Substitutions in a nanobody against a HotDog ACOT-type domain-containing protein

The target was a HotDog ACOT-type domain-containing protein from a Gammaproteobacteria bacterium.

Target sequence, possibly a single domain: MNTPTSLPKDRQPTIRVLPMPADTNAAGDVFGGWLMSQVDIAGSIEAHRYTNTRVVTIAVQEFLFLNPVFIGDLVSLYTEIVHVGNTSIRIKIEGYAQRQRGSEETHKVTEAQITYVAIDEERRPCSIKPTINKT

Starting nanobody (VHH), numbered sequentially along the chain: EVQLVESGGGLVQAGESLRLSCAASGSISEILMRGWYRQPPGKQREGVAAILNTGNTGYAESVKGRFAISKANAKNTVYLQMNSLRPEDTAVYYCKVRVRSRYYWGQGTQVTVSS

The predicted pose of the binder on its target:
């Protein structure tokens, strides 16, 4: 059941995006596949930022559709690293829809965890190493 | 909230060794990265060494072969073994950790290396 909420405080979304009419059925309901693709894109961005390397999606541990997404929604996806392995990284993604592009209530629409693998230029898994030149 | 406490700094002569420690406390789910940074007198803070939860390490070129970073997961602690110290290693050394999406810094410990 829909429970209004607010966007996460003190965090910036990794993606903010509007669904297009082509992403919906005639009633304006956004296809779950569209949301899944945006979630995967957001997770891959976070994984790339951390690893500073190319990444590929290897597994989806969990994907919940909590509330529907409609045309007119402004969708914001927040990402968080939950585990770092030798070659792999698991990202939690939380998605929120602000109805009518933010003029109406906000709902949490999805929560997912996706595992990415760092790959080298020959598409082989490679070790994730820390970056030390940033403060 | 996470607090970091560095220890082990001091005054030493060139060629000697020091070991820095940094203990993390507070609400800690998993420390994804532990690092040491330093600020030499009159210069900007620079990275020294880092270690991921996996044990993978990285070092600044200026300290490779002389410094070794390590961790103790059970104590939420990171160490920096500094060997063959040089006067140019003189700096305030800071620890930094990443927990989830946030970075936390310690207050720093002074290391002074005399000729």
């Amino acid at each position: 059941m829909n429970t209004p909420t607010s966007l996460p405080k003190d965090r910036q979304p990794t993606i903010r995006v509007l669904p297009m009419p082509a992403d919906t059925n005639a009633a304006g309901d956004v296809f779950g596949g569209w949301l899944m693709s945006q979630v995967d894109i957001a997770g891959s961005i976070e994984a790339h930022r951390y690893t500073n390397t190319r990444v590929v999606t290897i597994a989806v541990q969990e994907f919940l559709f909590l509330n529907p997404v409609f045309i007119g929604d402004l969708v914001s996806l927040y990402t968080e690293i939950v585990h770092v392995g030798n070659t792999s990284i698991r990202i939690k993604i939380e998605g929120y829809a602000q109805r009518q592009r933010g003029s109406e209530e906000t709902h949490k629409v999805t929560e997912a965890q996706i595992t990415y693998v760092a790959i080298d230029e020959e598409r082989r898994p490679c070790s994730i190493k820390p970056t030390i030149n940033k403060t | 909230e996470v607090q970091l406490v560095e220890s082990g700094g001091g005054l030493v002569q060139a060629g000697e060794s020091l070991r820095l420690s940094c203990a993390a406390s507070g609400s800690i789910s998993e420390i994804l990265m532990r690092g040491w940074y330093r600020q030499p007198p009159g210069k900007q803070r620079e990275g020294v060494a880092a270690i991921l939860n996996t044990g993978n390490t990285g070092y600044a070129e200026s300290v490779k072969g002389r410094f070794a970073i390590s961790k103790a997961n059970a104590k939420n602690t990171v160490y920096l073994q500094m060997n063959s110290l040089r006067p140019e290693d003189t700096a305030v050394y800071y620890c930094k950790v990443r927990v989830r999406s946030r970075y936390y810094w310690g207050q720093g410990t002074q290391v002074t290396v005399s000729s």

All structures and effects on binding were computed rather than measured, and may be mistaken.

Trial 1. The substitutions L52Y and T57W in CDR2, with K96H in CDR3, were predicted to diminish binding greatly. In the starting nanobody, L52 lay against target loop residues I128, K129 and P130, T57 grazed P130, and K96 hydrogen-bonded to the backbone of target T135. The variant could not be placed reliably, so its contacts were unknown. The aromatic rings may have crowded the loop, or histidine may have lacked lysine's reach. The starting design remained the running best.

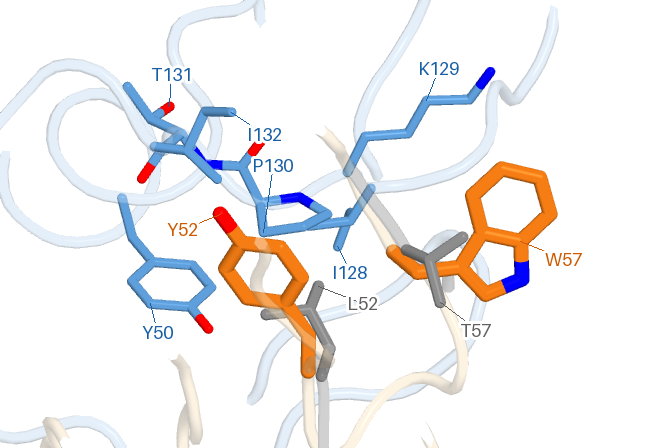
L52Y and T57W laid onto the earlier pose near target Y50 and I128 to I132, with old side chains in gray, new ones in orange and target residues in blue. Each close-up shows one of several predicted models, with close polar atoms joined by dashes; the text follows the consensus of the predictions, so the two can differ.

Trial 2. Combining L32R in CDR1 with N53R and T57N in CDR2 gave a design far inferior by the score. Nanobody L32 had rested on target I81, N53 had hydrogen-bonded to the backbone of target V84, and T57 had made only marginal contact. No dependable pose emerged. Long, charged arginines plausibly suited these nonpolar strand residues poorly, although no substitution was tested alone.

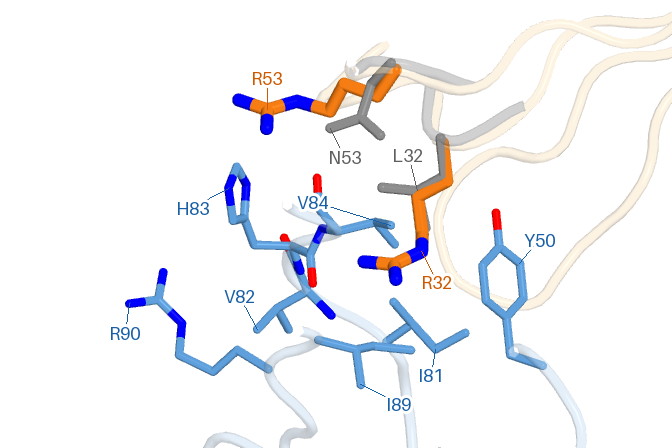
L32R and N53R overlaid on the earlier pose, beside target Y50, I81, V82, H83 and V84.

Trial 3. N53L and T57I, both in CDR2, were predicted to diminish binding. A leucine side chain cannot form a hydrogen bond like the one between nanobody N53 and the backbone of target V84, while isoleucine replaced a threonine that only brushed target P130. The variant's placement was uncertain, which left the cause unresolved.

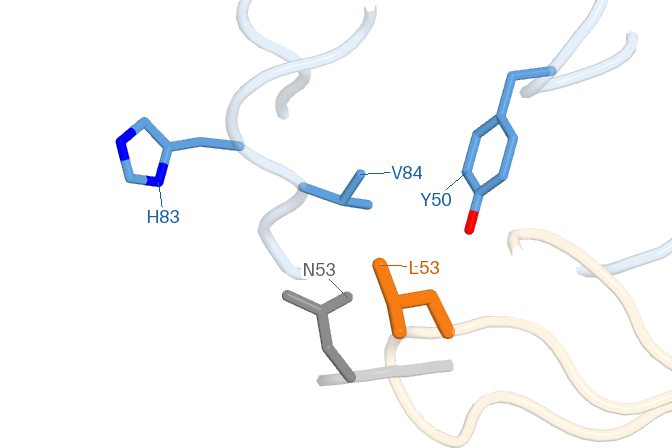
N53L with target Y50, H83 and V84.

Trial 4. A variant carrying L52E and G58I in CDR2 and R98F in CDR3 was markedly inferior by the score. It put a charge where nanobody L52 had covered target I128 to P130, and added bulk at G58, close to target P130 and I132. It also removed the salt bridge to target E46 made by nanobody R98, which had leaned on target Y50 as well. Without a reliable pose, these possible costs could not be separated.

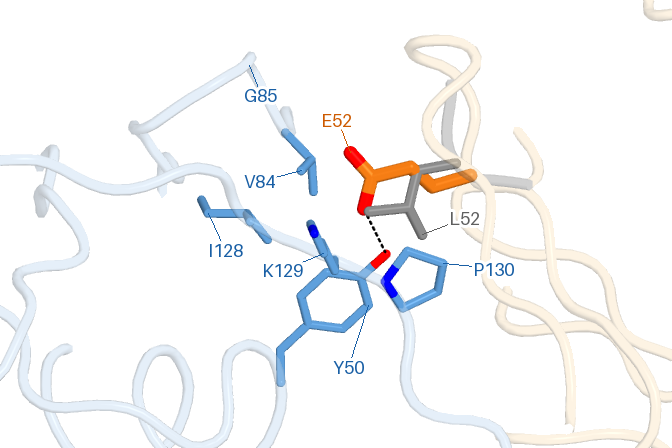
L52E among target Y50, V84, G85, I128, K129 and P130.

Trial 5. E30Y in CDR1, with R98L and S101H in CDR3, left predicted binding about the same. Nanobody position 30 remained peripheral, just reaching target V82. L98 kept the contact with target Y50 but gave up the salt bridge to E46, and H101 settled against target R11, whereas serine had skimmed T79 and E80. The salt bridge therefore appeared dispensable, unless the new contact offset its loss. None of the substitutions was kept.

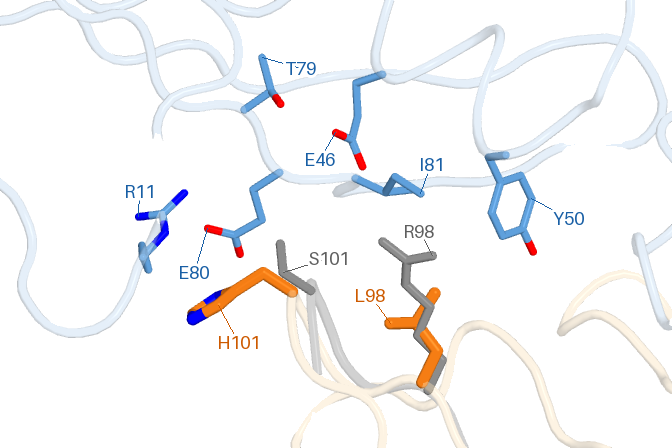
R98L and S101H with target R11, E46, Y50 and T79 to I81.

Trial 6. Predicted binding was sharply diminished by N56L in CDR2 together with R98G in CDR3. Nanobody N56 had hydrogen-bonded to target N86 and the backbone of I128, which a leucine side chain cannot do. Glycine at position 98 left nothing to reach target Y50 or E46. Either loss could have contributed, but the variant gave no trustworthy complex to examine.

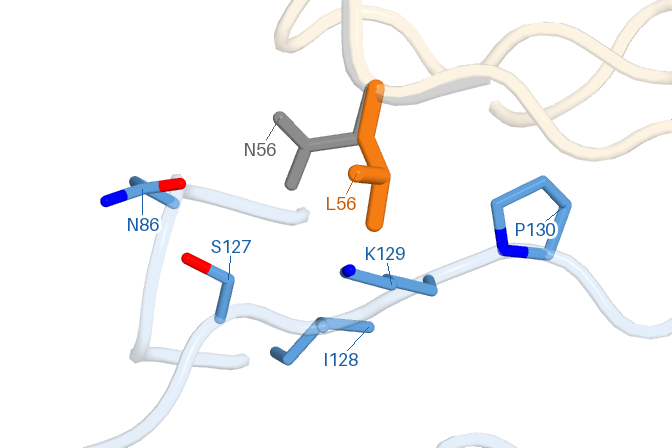
N56L superimposed on the earlier pose, near target N86 and S127 to P130.

Trial 7. With G58W in CDR2 and K96Y and R100H in CDR3, the design was far inferior by the score. Rings replaced a glycine close to target P130, the lysine bonded to the backbone of target T135, and the arginine paired with target E80. The new contacts could not be established. Crowding by tryptophan and the loss of positively charged side chains were both plausible causes.

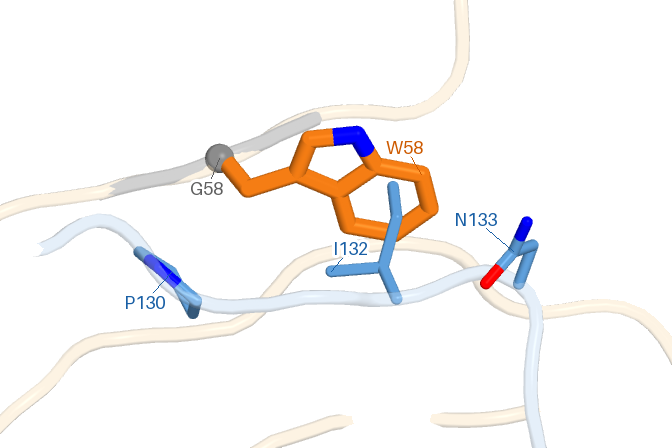
G58W laid onto the earlier pose beside target P130, I132 and N133.

Trial 8. T54N in CDR2 and R98K in CDR3 were predicted to boost binding. Nanobody T54 had simply rested on target G85, whereas N54 lay against V84 and hydrogen-bonded to the backbones of G85 and I128, linking separate target loops. K98 stayed on target Y50 without the salt bridge to E46. Elsewhere, nanobody N56 gained contact with target K129, and R100 came near the like-charged target R11. The amide's backbone bonds seemed the likeliest source of the gain, though its effect was not isolated. The variant became the running best.

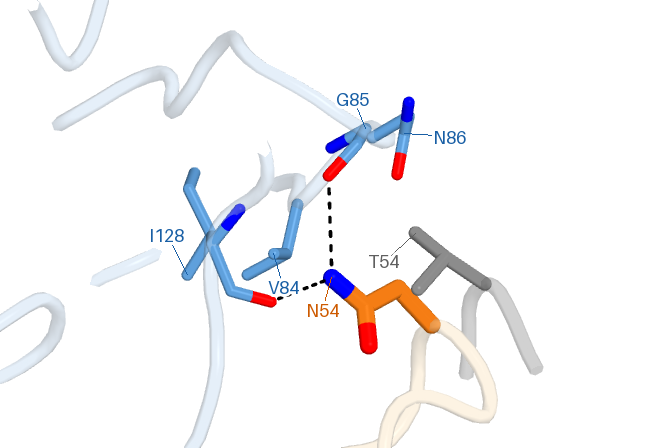
T54N with target V84, G85, N86 and I128.

Trial 9. Adding Y59D in CDR2 and K96F in CDR3 made the design much inferior to the new running best by the score. Nanobody Y59 had only grazed target I132, while K96 had bonded to the backbone of target T135. Phenylalanine has no side-chain donor for that bond, which offered one explanation, but the pose was unreliable and the aspartate may also have mattered.

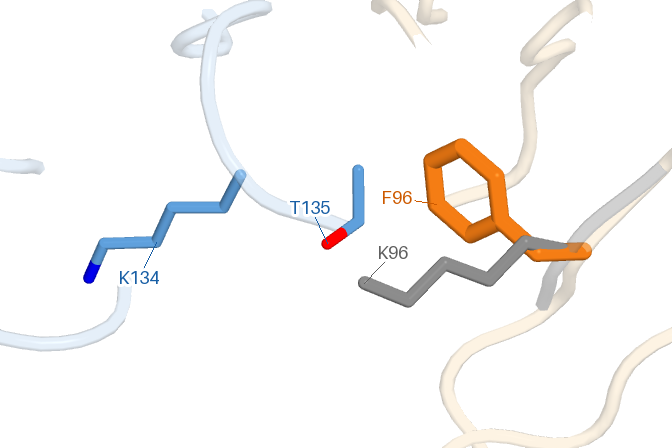
K96F overlaid on the earlier pose next to target K134 and T135.

Trial 10. L32M in CDR1 and R100N in CDR3 produced a design roughly level by the score. Like leucine, nanobody M32 contacted target I81 and bonded through its own backbone to target Y50, and it also reached V84. N100 made no lasting contact, so the salt bridge to target E80 disappeared along with the possible repulsion from R11. Nanobody G47 gained a backbone-to-backbone hydrogen bond with target N133, while K98 left target Y50. Gains and losses may have cancelled, and the running best was unchanged.

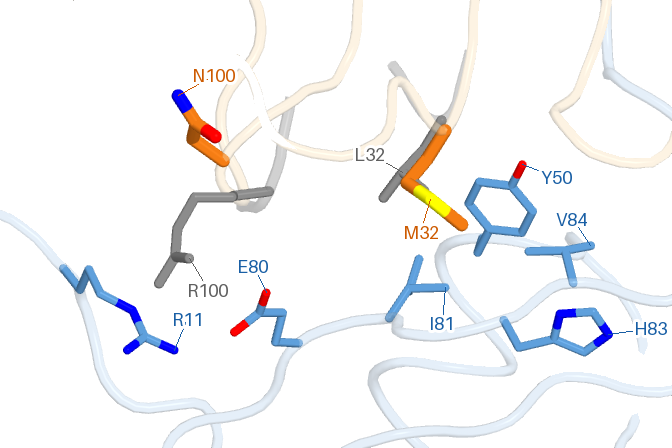
L32M and R100N with target R11, Y50, E80, I81, H83 and V84.

Trial 11. The CDR2 substitutions N53V, T57I and G58N were predicted to boost binding greatly. Nanobody V53 lay against target V84, as N53 had in the running best, and I57 still only brushed target P130. The clearest difference was at position 58, where asparagine sat against target P130 and hydrogen-bonded to its backbone, while glycine had scarcely reached it. This new anchor, perhaps with a better nonpolar match between the valines, could explain the gain. T57I had also appeared in trial 3, which suggested that leucine at 53 was the liability there. All three substitutions were carried into the running best.

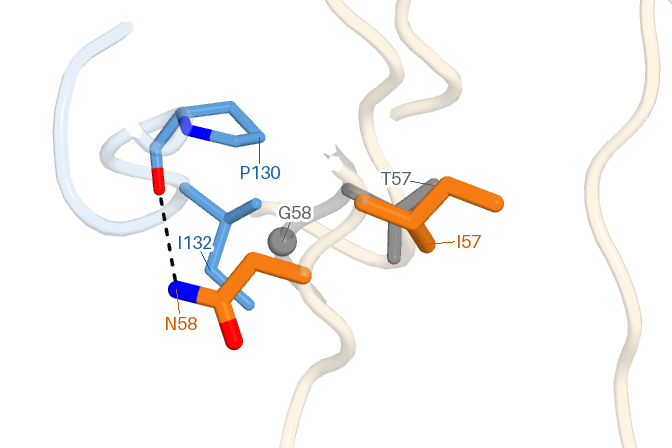
G58N and T57I beside target P130 and I132.

Trial 12. V53Y and Y59Q in CDR2, combined with K96E in CDR3, were predicted to diminish binding severely. A large ring replaced the compact valine on target V84, the charge facing target T135 was reversed, and glutamine replaced a tyrosine at the edge of target I132. The variant had no well-defined pose. The result resembled those of earlier K96 replacements, although each had been accompanied by other substitutions.

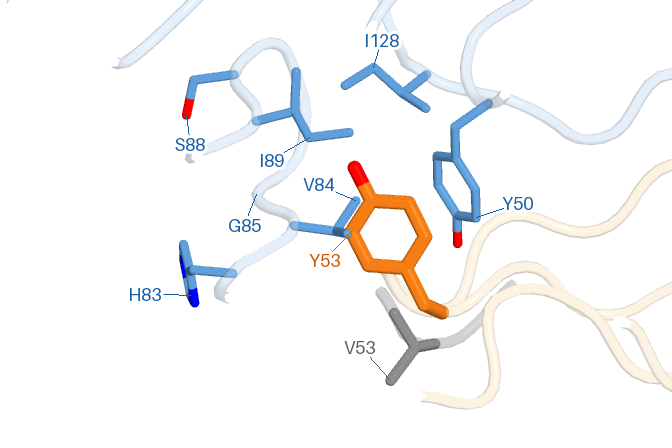
V53Y superimposed on the earlier pose among target Y50, H83, V84, G85 and I128.

Trial 13. L52N in CDR2, with the reversions N54T in CDR2 and K98R in CDR3, proved far inferior by the score. Nanobody N52 bonded to the backbone of target I128 and still met P130, but lost leucine's packing against Y50, I128 and K129. T54 merely rested on target G85, without the backbone bonds. R98 regained the salt bridge to target E46 and lay against Y50 and I81. Elsewhere, nanobody L32 lost its packing with target Y50, K96 lost its bond to T135, and R100 moved away from R11. The restored salt bridge evidently did not compensate for the losses.

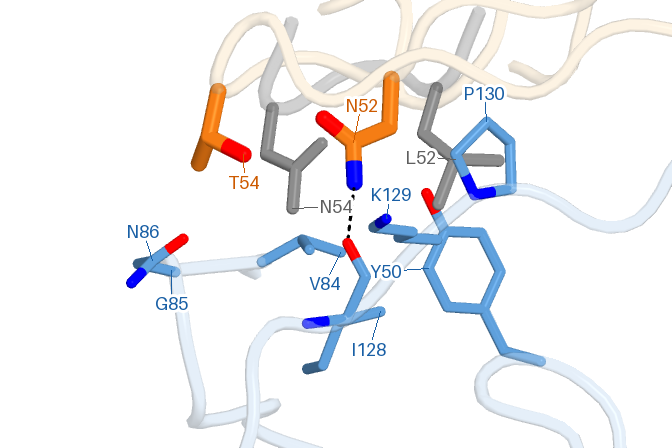
L52N and N54T with target Y50, V84 to N86 and I128 to P130.

Trial 14. The pairing of L32F in CDR1 with L52I in CDR2 was predicted to diminish binding. Nanobody F32 spread across target I81, V82 and V84 and kept its backbone bond to Y50, but no longer packed against that residue. I52 retained all of leucine's partners. Nanobody R45 gained contact with target T135 and K98 paired with target E46, while N56 lost its hydrogen bond to target N86. That loss may have reflected a small displacement of CDR2, but the contacts did not fully explain the result.

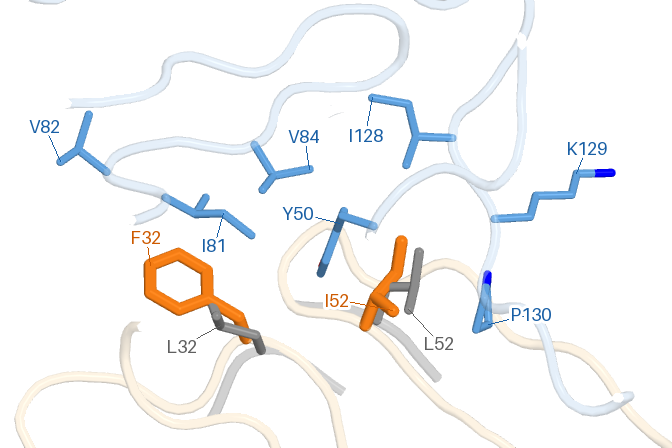
L52I and L32F with target Y50, I81, V82, V84 and I128 to P130.

Trial 15. I51L and N54S, both in CDR2, yielded a design greatly inferior by the score. Nanobody position 51 hardly met target P130 with either side chain. The shorter S54 only skimmed target V84 and G85, forfeiting asparagine's bonds to the backbones of G85 and I128. Nanobody L32 and N56 also lost their packing with target Y50 and K129, respectively, although R45 reached target T135. Together with trials 8 and 13, this pointed to the value of asparagine at 54, without excluding an effect of I51L on loop shape.

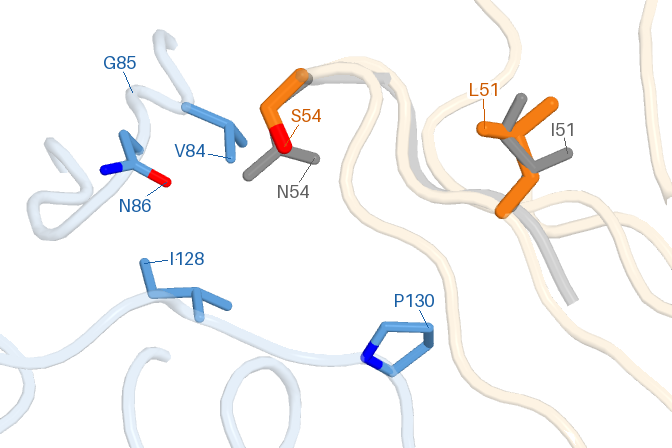
N54S and I51L with target V84, G85, N86, I128 and P130.

Trial 16. E30N and L32Y in CDR1, with K98Y in CDR3, were predicted to diminish binding. Nanobody position 30 had no steady contact before or after. Y32 kept leucine's contacts and added a hydrogen bond to the backbone of target I81. Y98 bonded to target E46 and lay against R49 and I81 as well as Y50. Further hydrogen bonds formed from nanobody Y37, R100 and S101 to target T131, D10 and E46, respectively, and R100 drew away from target R11. However, the bonds from nanobody N56 to target N86 and from K96 to target T135 were lost. These may have mattered more than the added contacts, and the variant was not kept.

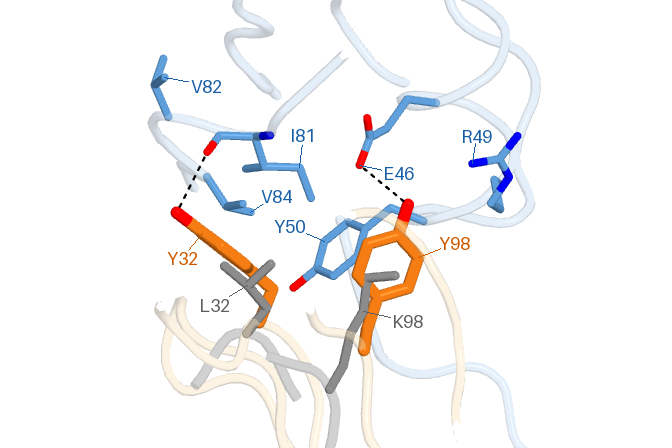
L32Y and K98Y with target E46, R49, Y50, I81, V82 and V84.

The best design overall came from trial 11 and carried N53V, T54N, T57I, G58N and R98K. It was far superior to the starting nanobody by the score, and its interface was predicted with confidence.

Final sequence: EVQLVESGGGLVQAGESLRLSCAASGSISEILMRGWYRQPPGKQREGVAAILVNGNINYAESVKGRFAISKANAKNTVYLQMNSLRPEDTAVYYCKVKVRSRYYWGQGTQVTVSS

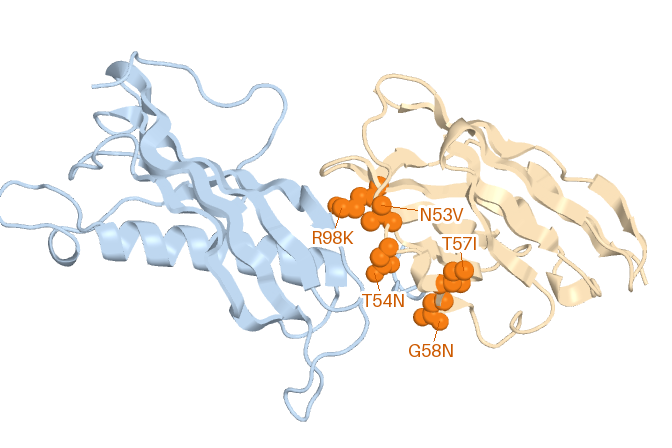
The whole final complex, with the target in pale blue, the nanobody in pale orange and the side chains that differ from the start as orange spheres.

The predictions favored a CDR2 that combined compact nonpolar packing with hydrogen bonds to the backbone of the target's loops. Asparagine suited nanobody positions 54, 56 and 58: N54 bridged target G85 and I128, N56 engaged target I128 and the N86 side chain, and N58 held target P130. Beside them, nanobody L52 covered target Y50 and I128 to P130, A50 met target P130, and V53 met target V84.

Outside CDR2, the favored design kept leucine at 32 against target Y50 and I81, with methionine apparently tolerated. Nanobody K96, assisted by framework Y37 and W105, held the end of the target chain at K134 and T135. Lysine at 98 lay on target Y50, and neither the salt bridge to target E46 nor that to E80 appeared essential.

Because substitutions were always made in groups, their individual roles remained inferences. On that basis, the predictions disfavored shortening nanobody N54, disturbing the bonds of N56, replacing L52 or K96, and placing bulky side chains at 53 or 58 or aromatic or charged ones at 32. They favored preserving the CDR2 hydrogen bonds over adding contacts elsewhere at their expense.